# Fitting a minibinder to a strand and helix of a phosphoribosyltransferase domain

The surface this binder covers is made of a β-strand, a neighbouring helix and nearby loops. It belongs to a phosphoribosyltransferase domain-containing protein from Acidobacteriota. All structures and outcomes here are computed predictions, and none has been measured.

Target sequence: MGEPRVVHSADEIRQRLTDVARLISQDYQGKKLILVGILKGAAFLLADLARLIEGPVDYEFVDVAVSHEDRGEMVHLTFATHIEVSGRHVLVLKDVCHSGVTENYLITHLSQQHPASIEVVALVDRPHLRSVNLHAKYAVFRDETDGYLVGYGLGLEWGQYTNRPELCVIERT

Starting minibinder: GIKRKTVEIYKKDEDGNLVKLDETRVYDVDPDDLDDNQEFYSQIFRPAAEVAKDEQTVYIRITDLDDQ

Predicted structure:
Amino acid sequence: MGEPRVVHSADEIRQRLTDVARLISQDYQGKKLILVGILKGAAFLLADLARLIEGPVDYEFVDVAVSHEDRGEMVHLTFATHIEVSGRHVLVLKDVCHSGVTENYLITHLSQQHPASIEVVALVDRPHLRSVNLHAKYAVFRDETDGYLVGYGLGLEWGQYTNRPELCVIERT
Amino acid sequence: GIKRKTVEIYKKDEDGNLVKLDETRVYDVDPDDLDDNQEFYSQIFRPAAEVAKDEQTVYIRITDLDDQ
Repeated sequence: MGEPRVVHSADEIRQRLTDVARLISQDYQGKKLILVGILKGAAFLLADLARLIEGPVDYEFVDVAVSHEDRGEMVHLTFATHIEVSGRHVLVLKDVCHSGVTENYLITHLSQQHPASIEVVALVDRPHLRSVNLHAKYAVFRDETDGYLVGYGLGLEWGQYTNRPELCVIERT
Repeated sequence: GIKRKTVEIYKKDEDGNLVKLDETRVYDVDPDDLDDNQEFYSQIFRPAAEVAKDEQTVYIRITDLDDQ
């Protein structure tokens, strides 16, 4: 495994988050907004956006993951709390939006409560890697690569690189 | 092209063993058709959500069948 290479500095992340938060504040002015973060990768994103968005902002977390198996995949769903979204405007926060499967699950699940709207915010959007027809309404970054990202809440085993203030790519050789 | 997949829903018992919660279901889906693939995932998540009301964690195993 190679050394991390910085692709987005801490200053760049802060500036982009401020811009995204401004757009969200404008789009959701006067509306009941709840942020739903997909654990663990969206935790830093959610914490920063919630503090930057103007007006009341509620938040919750959910643990949804997909793992690959020899002949398919396993999806696990962990419910830490009931997430009440009836009549609210929902933003689903994802660290890296690539296949879109976990986001699609959460959207399908939460839609049963009839939220007023439901949209996706990605820290990094990689639409060329989609497996489902999903659109991220907001993206802090969008790229056309598939390198492995660490930093800003994204880590390796035992939390390696998780607390770096920048986004880095690691080459797996 | 169209692939055949089985879908199984599990929980883990106190010993960590997977316990099947529903019948195995079979679907035909074109994973290269994003709309078809999205509908497939939406169809399998509703039963898992209903089961999750009584469990902290549920597992959905999706297995690709060999379609030589």

The binder has 68 residues, so higher numbers belong to the target, and lower ones to the binder unless stated otherwise. Binder residues 56 to 64 pair, backbone to backbone, with the target stretch from Arg71 to Phe79. The binder's helix lies against the target helix around Tyr105 and the loop around Val132. Each candidate is made from, and compared with, the best design so far, which is the baseline.

## Leu34 to Tyr and Ile60 to Met

Leu34 to Tyr with Ile60 to Met seems to leave predicted affinity about intact, so the baseline stays. In the helix, leucine rests on the target loop from Arg130 to Asn133, whereas tyrosine only grazes Arg130. In the strand, Met60 keeps the backbone bond to Val75 and reaches Tyr105, so gains and losses may cancel.

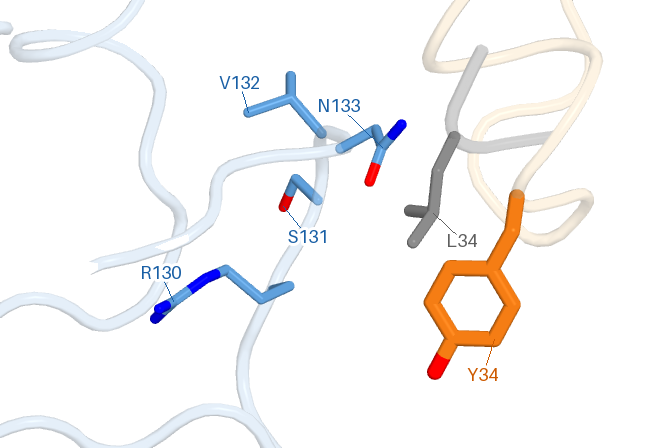
Leu34 to Tyr beside target Arg130 to Asn133, with the old side chain gray, the new one orange and target residues blue. Here and below, any dashes link polar atoms that lie close in one sampled model; the text follows the consensus of the predictions, so the two can differ.

## Ala49 to Asp

The modelled interface after Ala49 to Asp is plausibly more stable, and this candidate becomes the baseline. Alanine, on the binder's helix, hardly reaches His109 and Gln112. Aspartate sits against His109 and hydrogen-bonds to it and to Tyr105, suggesting that the carboxylate finds polar partners a methyl group cannot use.

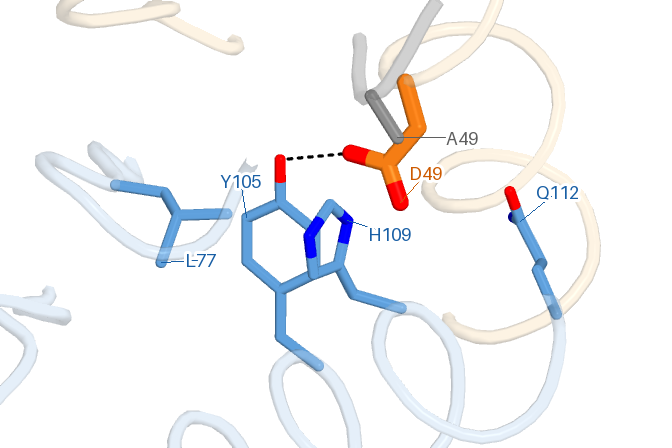
Ala49 to Asp with target Tyr105, His109 and Gln112.

## Phe45 to Met and Gln56 to Asp

Predicted binding after Phe45 to Met and Gln56 to Asp is stronger, and both are carried forward. Methionine keeps the ring's contacts with Tyr105 and Thr108 but exchanges Val75 and Asn104 for Leu77 and His109. Nearby, Ser42 gains hydrogen bonds to Asn104 and Thr108, while Asp49 loses its bond to Tyr105. Loop residue 56 holds the backbone of Phe79 as before. A flexible side chain may fit better between the target's strand and helix, but neither mutation is tested alone.

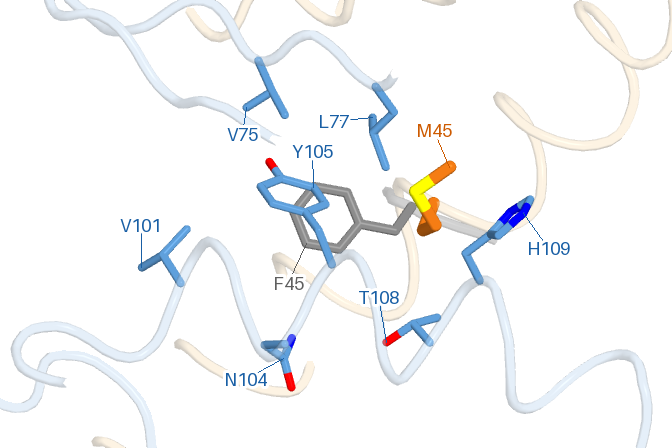
Phe45 to Met among target Val75, Leu77, Tyr105, Thr108 and His109.

## Leu34 to Pro, Ile44 to Asn and Arg46 to Lys

Against the baseline, Leu34 to Pro, Ile44 to Asn and Arg46 to Lys are predicted to make a far poorer binder, and are dropped. The binder shifts position, and residue 34 leaves the Val132 loop. Where Ile44 lies against Tyr105, asparagine instead bonds to the backbone of Gly153 and Gly155. Lys46 forms a salt bridge with target Asp63, replacing a glancing contact with Gln112. These new contacts apparently do not repay the hydrogen bonds lost by Asp35, Asn37 and Gln38.

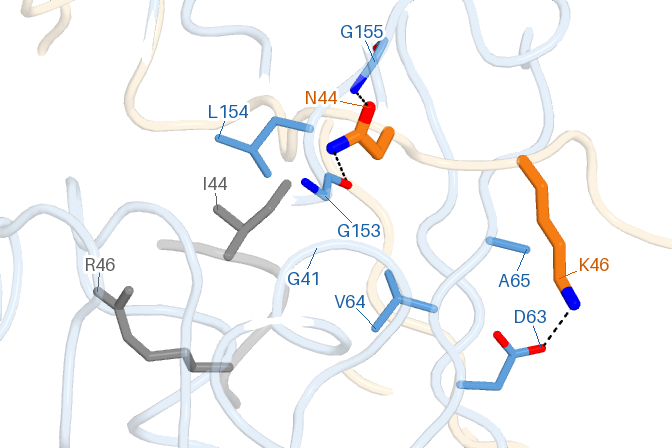
Ile44 to Asn and Arg46 to Lys near target Asp63 and Gly153 to Gly155, with the old binder superposed on the new.

## Leu34 to Pro, Pro47 to Ile and Thr57 to Asp

Leu34 to Pro, Pro47 to Ile and Thr57 to Asp seem to enhance predicted affinity, and all join the baseline. Pro34 retains only Val132 of leucine's partners. On the strand, Asp57 keeps threonine's hydrogen bond to Thr78 and adds one to His76, which Tyr59 now bonds to as well. Residue 47 has no lasting target contact in either form, although removing a proline might steady the helix. Credit cannot be divided, but Pro34 is evidently tolerated in this company.

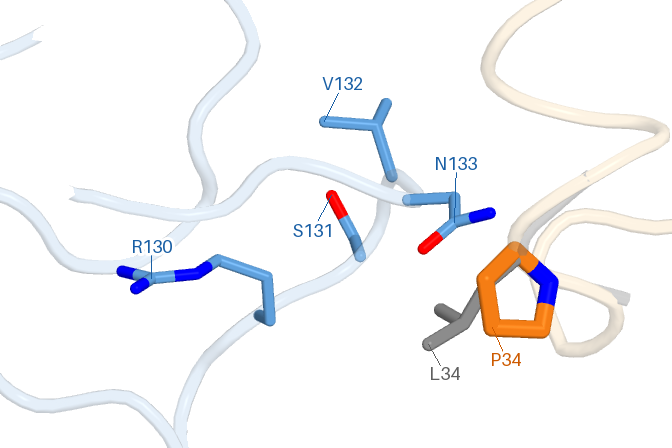
Leu34 to Pro beside target Arg130 to Asn133.

## Asp49 to Glu, Arg61 to Asn and Asp64 to Glu

After Asp49 to Glu, Arg61 to Asn and Asp64 to Glu, the modelled interface is plausibly much less stable, and the baseline stands. Glu49 preserves the hydrogen bonds that aspartate now makes to His109 and Gln112, and also touches Phe79. On the strand, Asn61 loses the salt bridge to Glu69, and Glu64 keeps only its backbone pairing with Arg71. These strand losses are a possible cause, though not an isolated one.

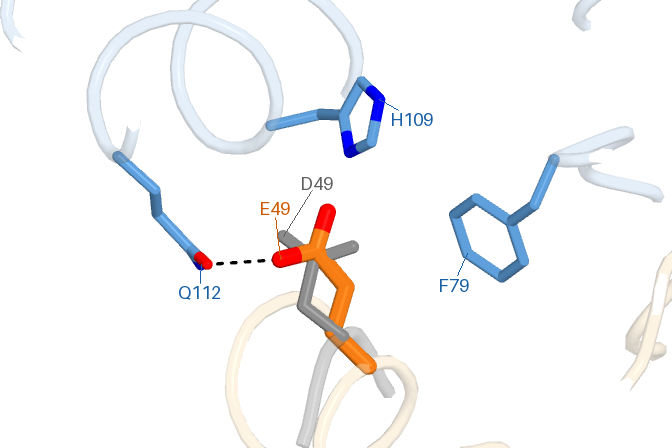
Asp49 to Glu with target Phe79, His109 and Gln112.

## Gln38 to Leu and Asp49 to Leu

Computed binding after Gln38 to Leu and Asp49 to Leu is weaker, so neither is kept. Gln38 hydrogen-bonds to Asn104 and the backbone of Asn133, whereas leucine finds no consistent partner. Leu49 lies against Thr81, His109 and Gln112 without aspartate's hydrogen bonds. Neighbouring contacts with the Val132 loop also go, and hydrocarbon seems a poor match for these polar sites.

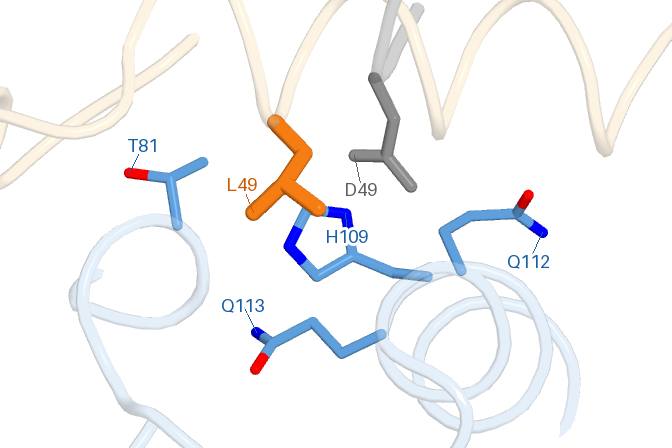
Asp49 to Leu with target Thr81, His109 and Gln112.

## Arg46 to Leu and Asp49 to Lys

Arg46 to Leu with Asp49 to Lys is predicted to give a much poorer binder than the baseline, and is set aside. Leu46 settles onto Thr108 and Gln112, which arginine only brushes. Lys49 still bonds to His109 but loses Gln112. Reversing the charge may matter, but the contacts alone do not explain so large a drop.

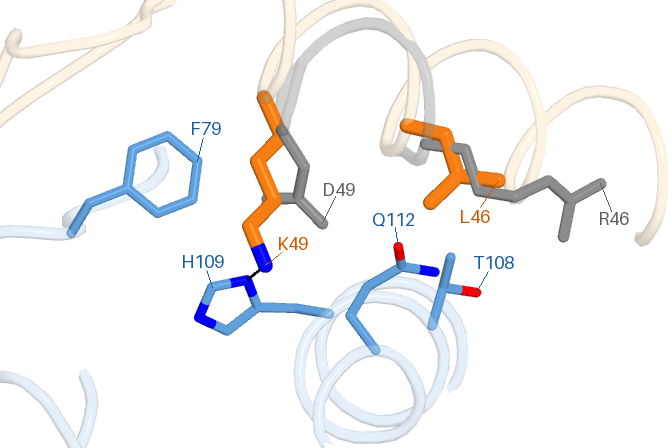
Arg46 to Leu and Asp49 to Lys with target Thr108, His109 and Gln112.

## Gln38 to Ala and Leu65 to Asp

Gln38 to Ala with Leu65 to Asp seems to leave computed affinity much as it was, and the baseline is unchanged. Alanine gives up glutamine's side-chain hydrogen bonds, but still touches Val132 and bonds to Asn104 through its backbone. Pro34 gains a backbone bond to Asn133, which may compensate. Loop residue 65 only skims Arg71 either way.

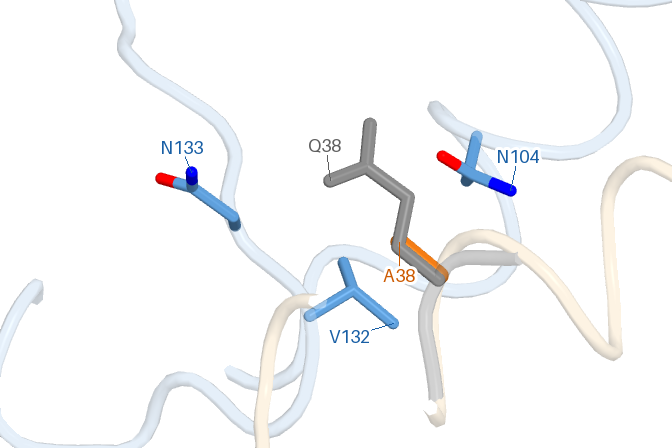
Gln38 to Ala with target Asn104, Val132 and Asn133.

## Thr63 to Tyr

The predicted interface after Thr63 to Tyr is plausibly about as stable as before, and the mutation is not retained. On the strand, tyrosine leans on Arg71, which threonine scarcely meets. Asp64 meanwhile loses its hold on that arginine, so one contact appears to replace another.

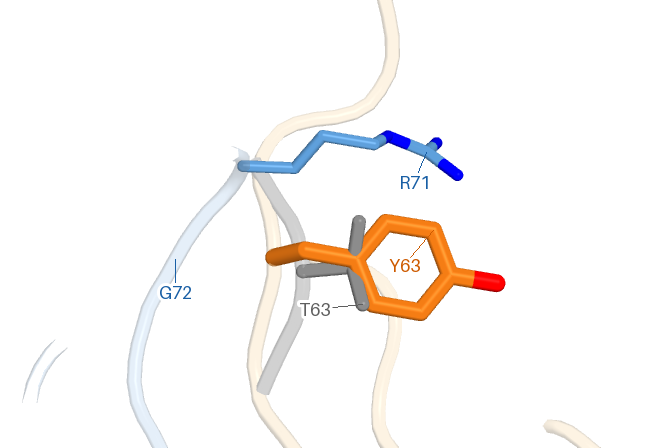
Thr63 to Tyr with target Arg71 and Gly72.

## Ser42 to Glu, Arg46 to Met and Asp49 to Ser

Binding after Ser42 to Glu, Arg46 to Met and Asp49 to Ser is expected to be far weaker, and the baseline holds. Glu42 loses serine's hydrogen bonds to Asn104 and Thr108, and Ser49 loses aspartate's to His109 and Gln112. Met46 is as peripheral as arginine. Removing polar anchors at both sites along the helix probably accounts for the decline.

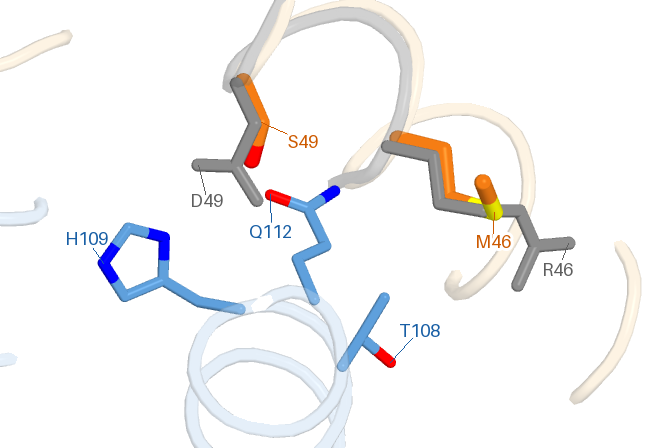
Asp49 to Ser and Arg46 to Met with target Thr108, His109 and Gln112.

## Met45 to Trp and Arg61 to His

Relative to the baseline, Met45 to Trp and Arg61 to His are predicted to leave a far poorer binder, and both are discarded. Tryptophan keeps methionine's partners and adds Phe79, but Asp49 loses His109, perhaps through crowding. His61 still touches Met74, but offers Glu69 a hydrogen bond in place of a salt bridge. Either change could be responsible.

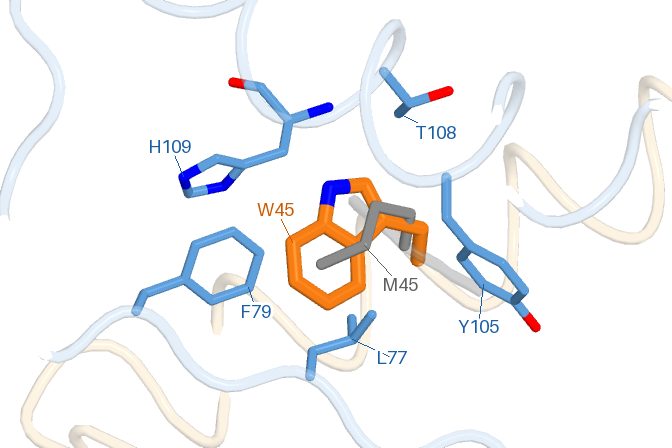
Met45 to Trp among target Leu77, Phe79, Tyr105, Thr108 and His109.

## Asp22 to Gly and Ile44 to Thr

Asp22 to Gly with Ile44 to Thr seems to diminish predicted affinity sharply, and is not carried forward. Loop residue 22 has no persistent target contact in either form, and threonine forfeits only a faint touch on Tyr105. Yet Pro34, Asn37 and Gln38 lose contacts while other parts of the binder meet the target. The effect may be indirect, through the binder's fold or its seating.

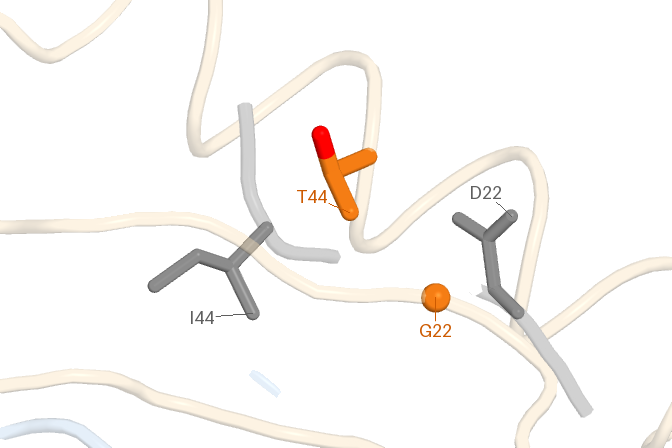
Ile44 to Thr and Asp22 to Gly, with the old binder superposed on the new and no target residue near enough to draw.

## Met45 to Ala

The computed interface after Met45 to Ala is plausibly less stable, so methionine stays. Alanine still meets Tyr105 and Thr108 but falls short of Leu77 and His109, and Val58 also loses Leu77. This single mutation suggests that position 45 needs enough length to span the target's helix and strand.

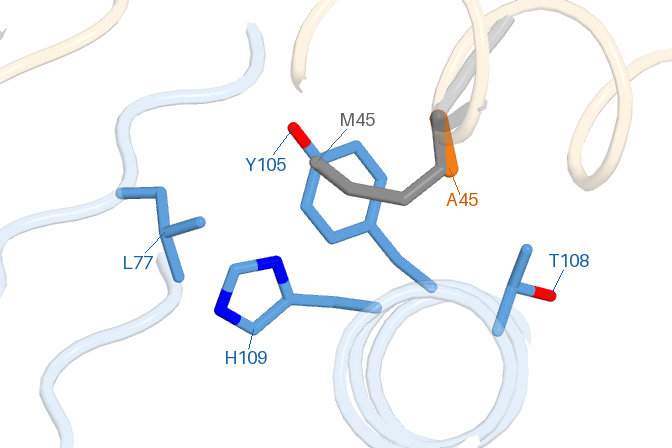
Met45 to Ala with target Leu77, Tyr105, Thr108 and His109.

## Pro34 to Met and Ser42 to Asn

Modelled binding after Pro34 to Met and Ser42 to Asn is weaker, and neither is adopted. Methionine adds Arg130 and Asn133 to proline's contact with Val132. Asparagine keeps serine's hydrogen bonds but no longer sits closely against Thr108. Position 42 may prefer a small residue, although the contacts do not clearly explain the result.

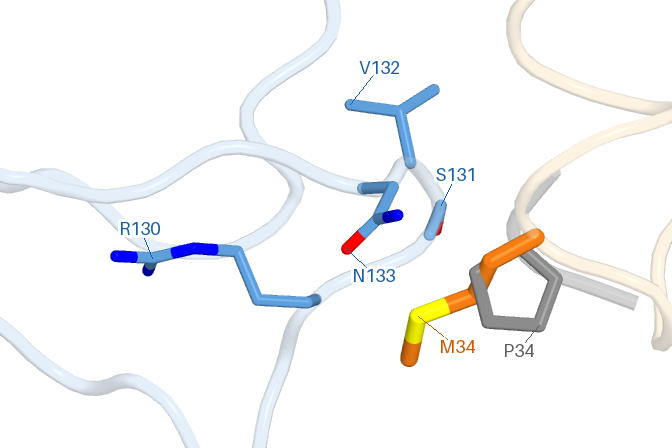
Pro34 to Met beside target Arg130 to Asn133.

## What this target wants from a binder

The best design carries Leu34 to Pro, Phe45 to Met, Pro47 to Ile, Ala49 to Asp, Gln56 to Asp and Thr57 to Asp. It is predicted to bind far better than the start, with a confidently modelled interface.

Final sequence: GIKRKTVEIYKKDEDGNLVKLDETRVYDVDPDDPDDNQEFYSQIMRIADEVAKDEDDVYIRITDLDDQ

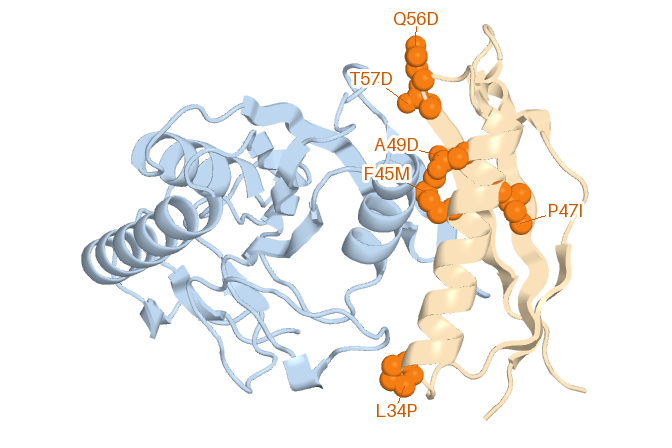
The whole final complex, with the target pale blue, the binder pale orange and side chains that differ from the start as orange spheres.

The predictions favor a binder strand paired along target Arg71 to Phe79, with Asp57 and Tyr59 bonding to His76 and a positive Arg61 facing Glu69. Both candidates that replace Arg61 fare far worse, though each carries other mutations.

On the binder's helix, they favor a long, flexible hydrophobic side chain at 45 and a short carboxylate at 49 facing His109 and Gln112, both supported by single mutations. With less certainty, they favor a small hydrogen-bonding residue at 42 and isoleucine at 44. Positions 34 and 63 allow some variety, and 38 tolerates alanine.

They argue against shrinking Met45 to alanine and against combinations that put tryptophan at 45, make 44 polar or replace Asp49. Extra packing alone brings no predicted gain here when existing hydrogen bonds or the salt bridge are given up in exchange.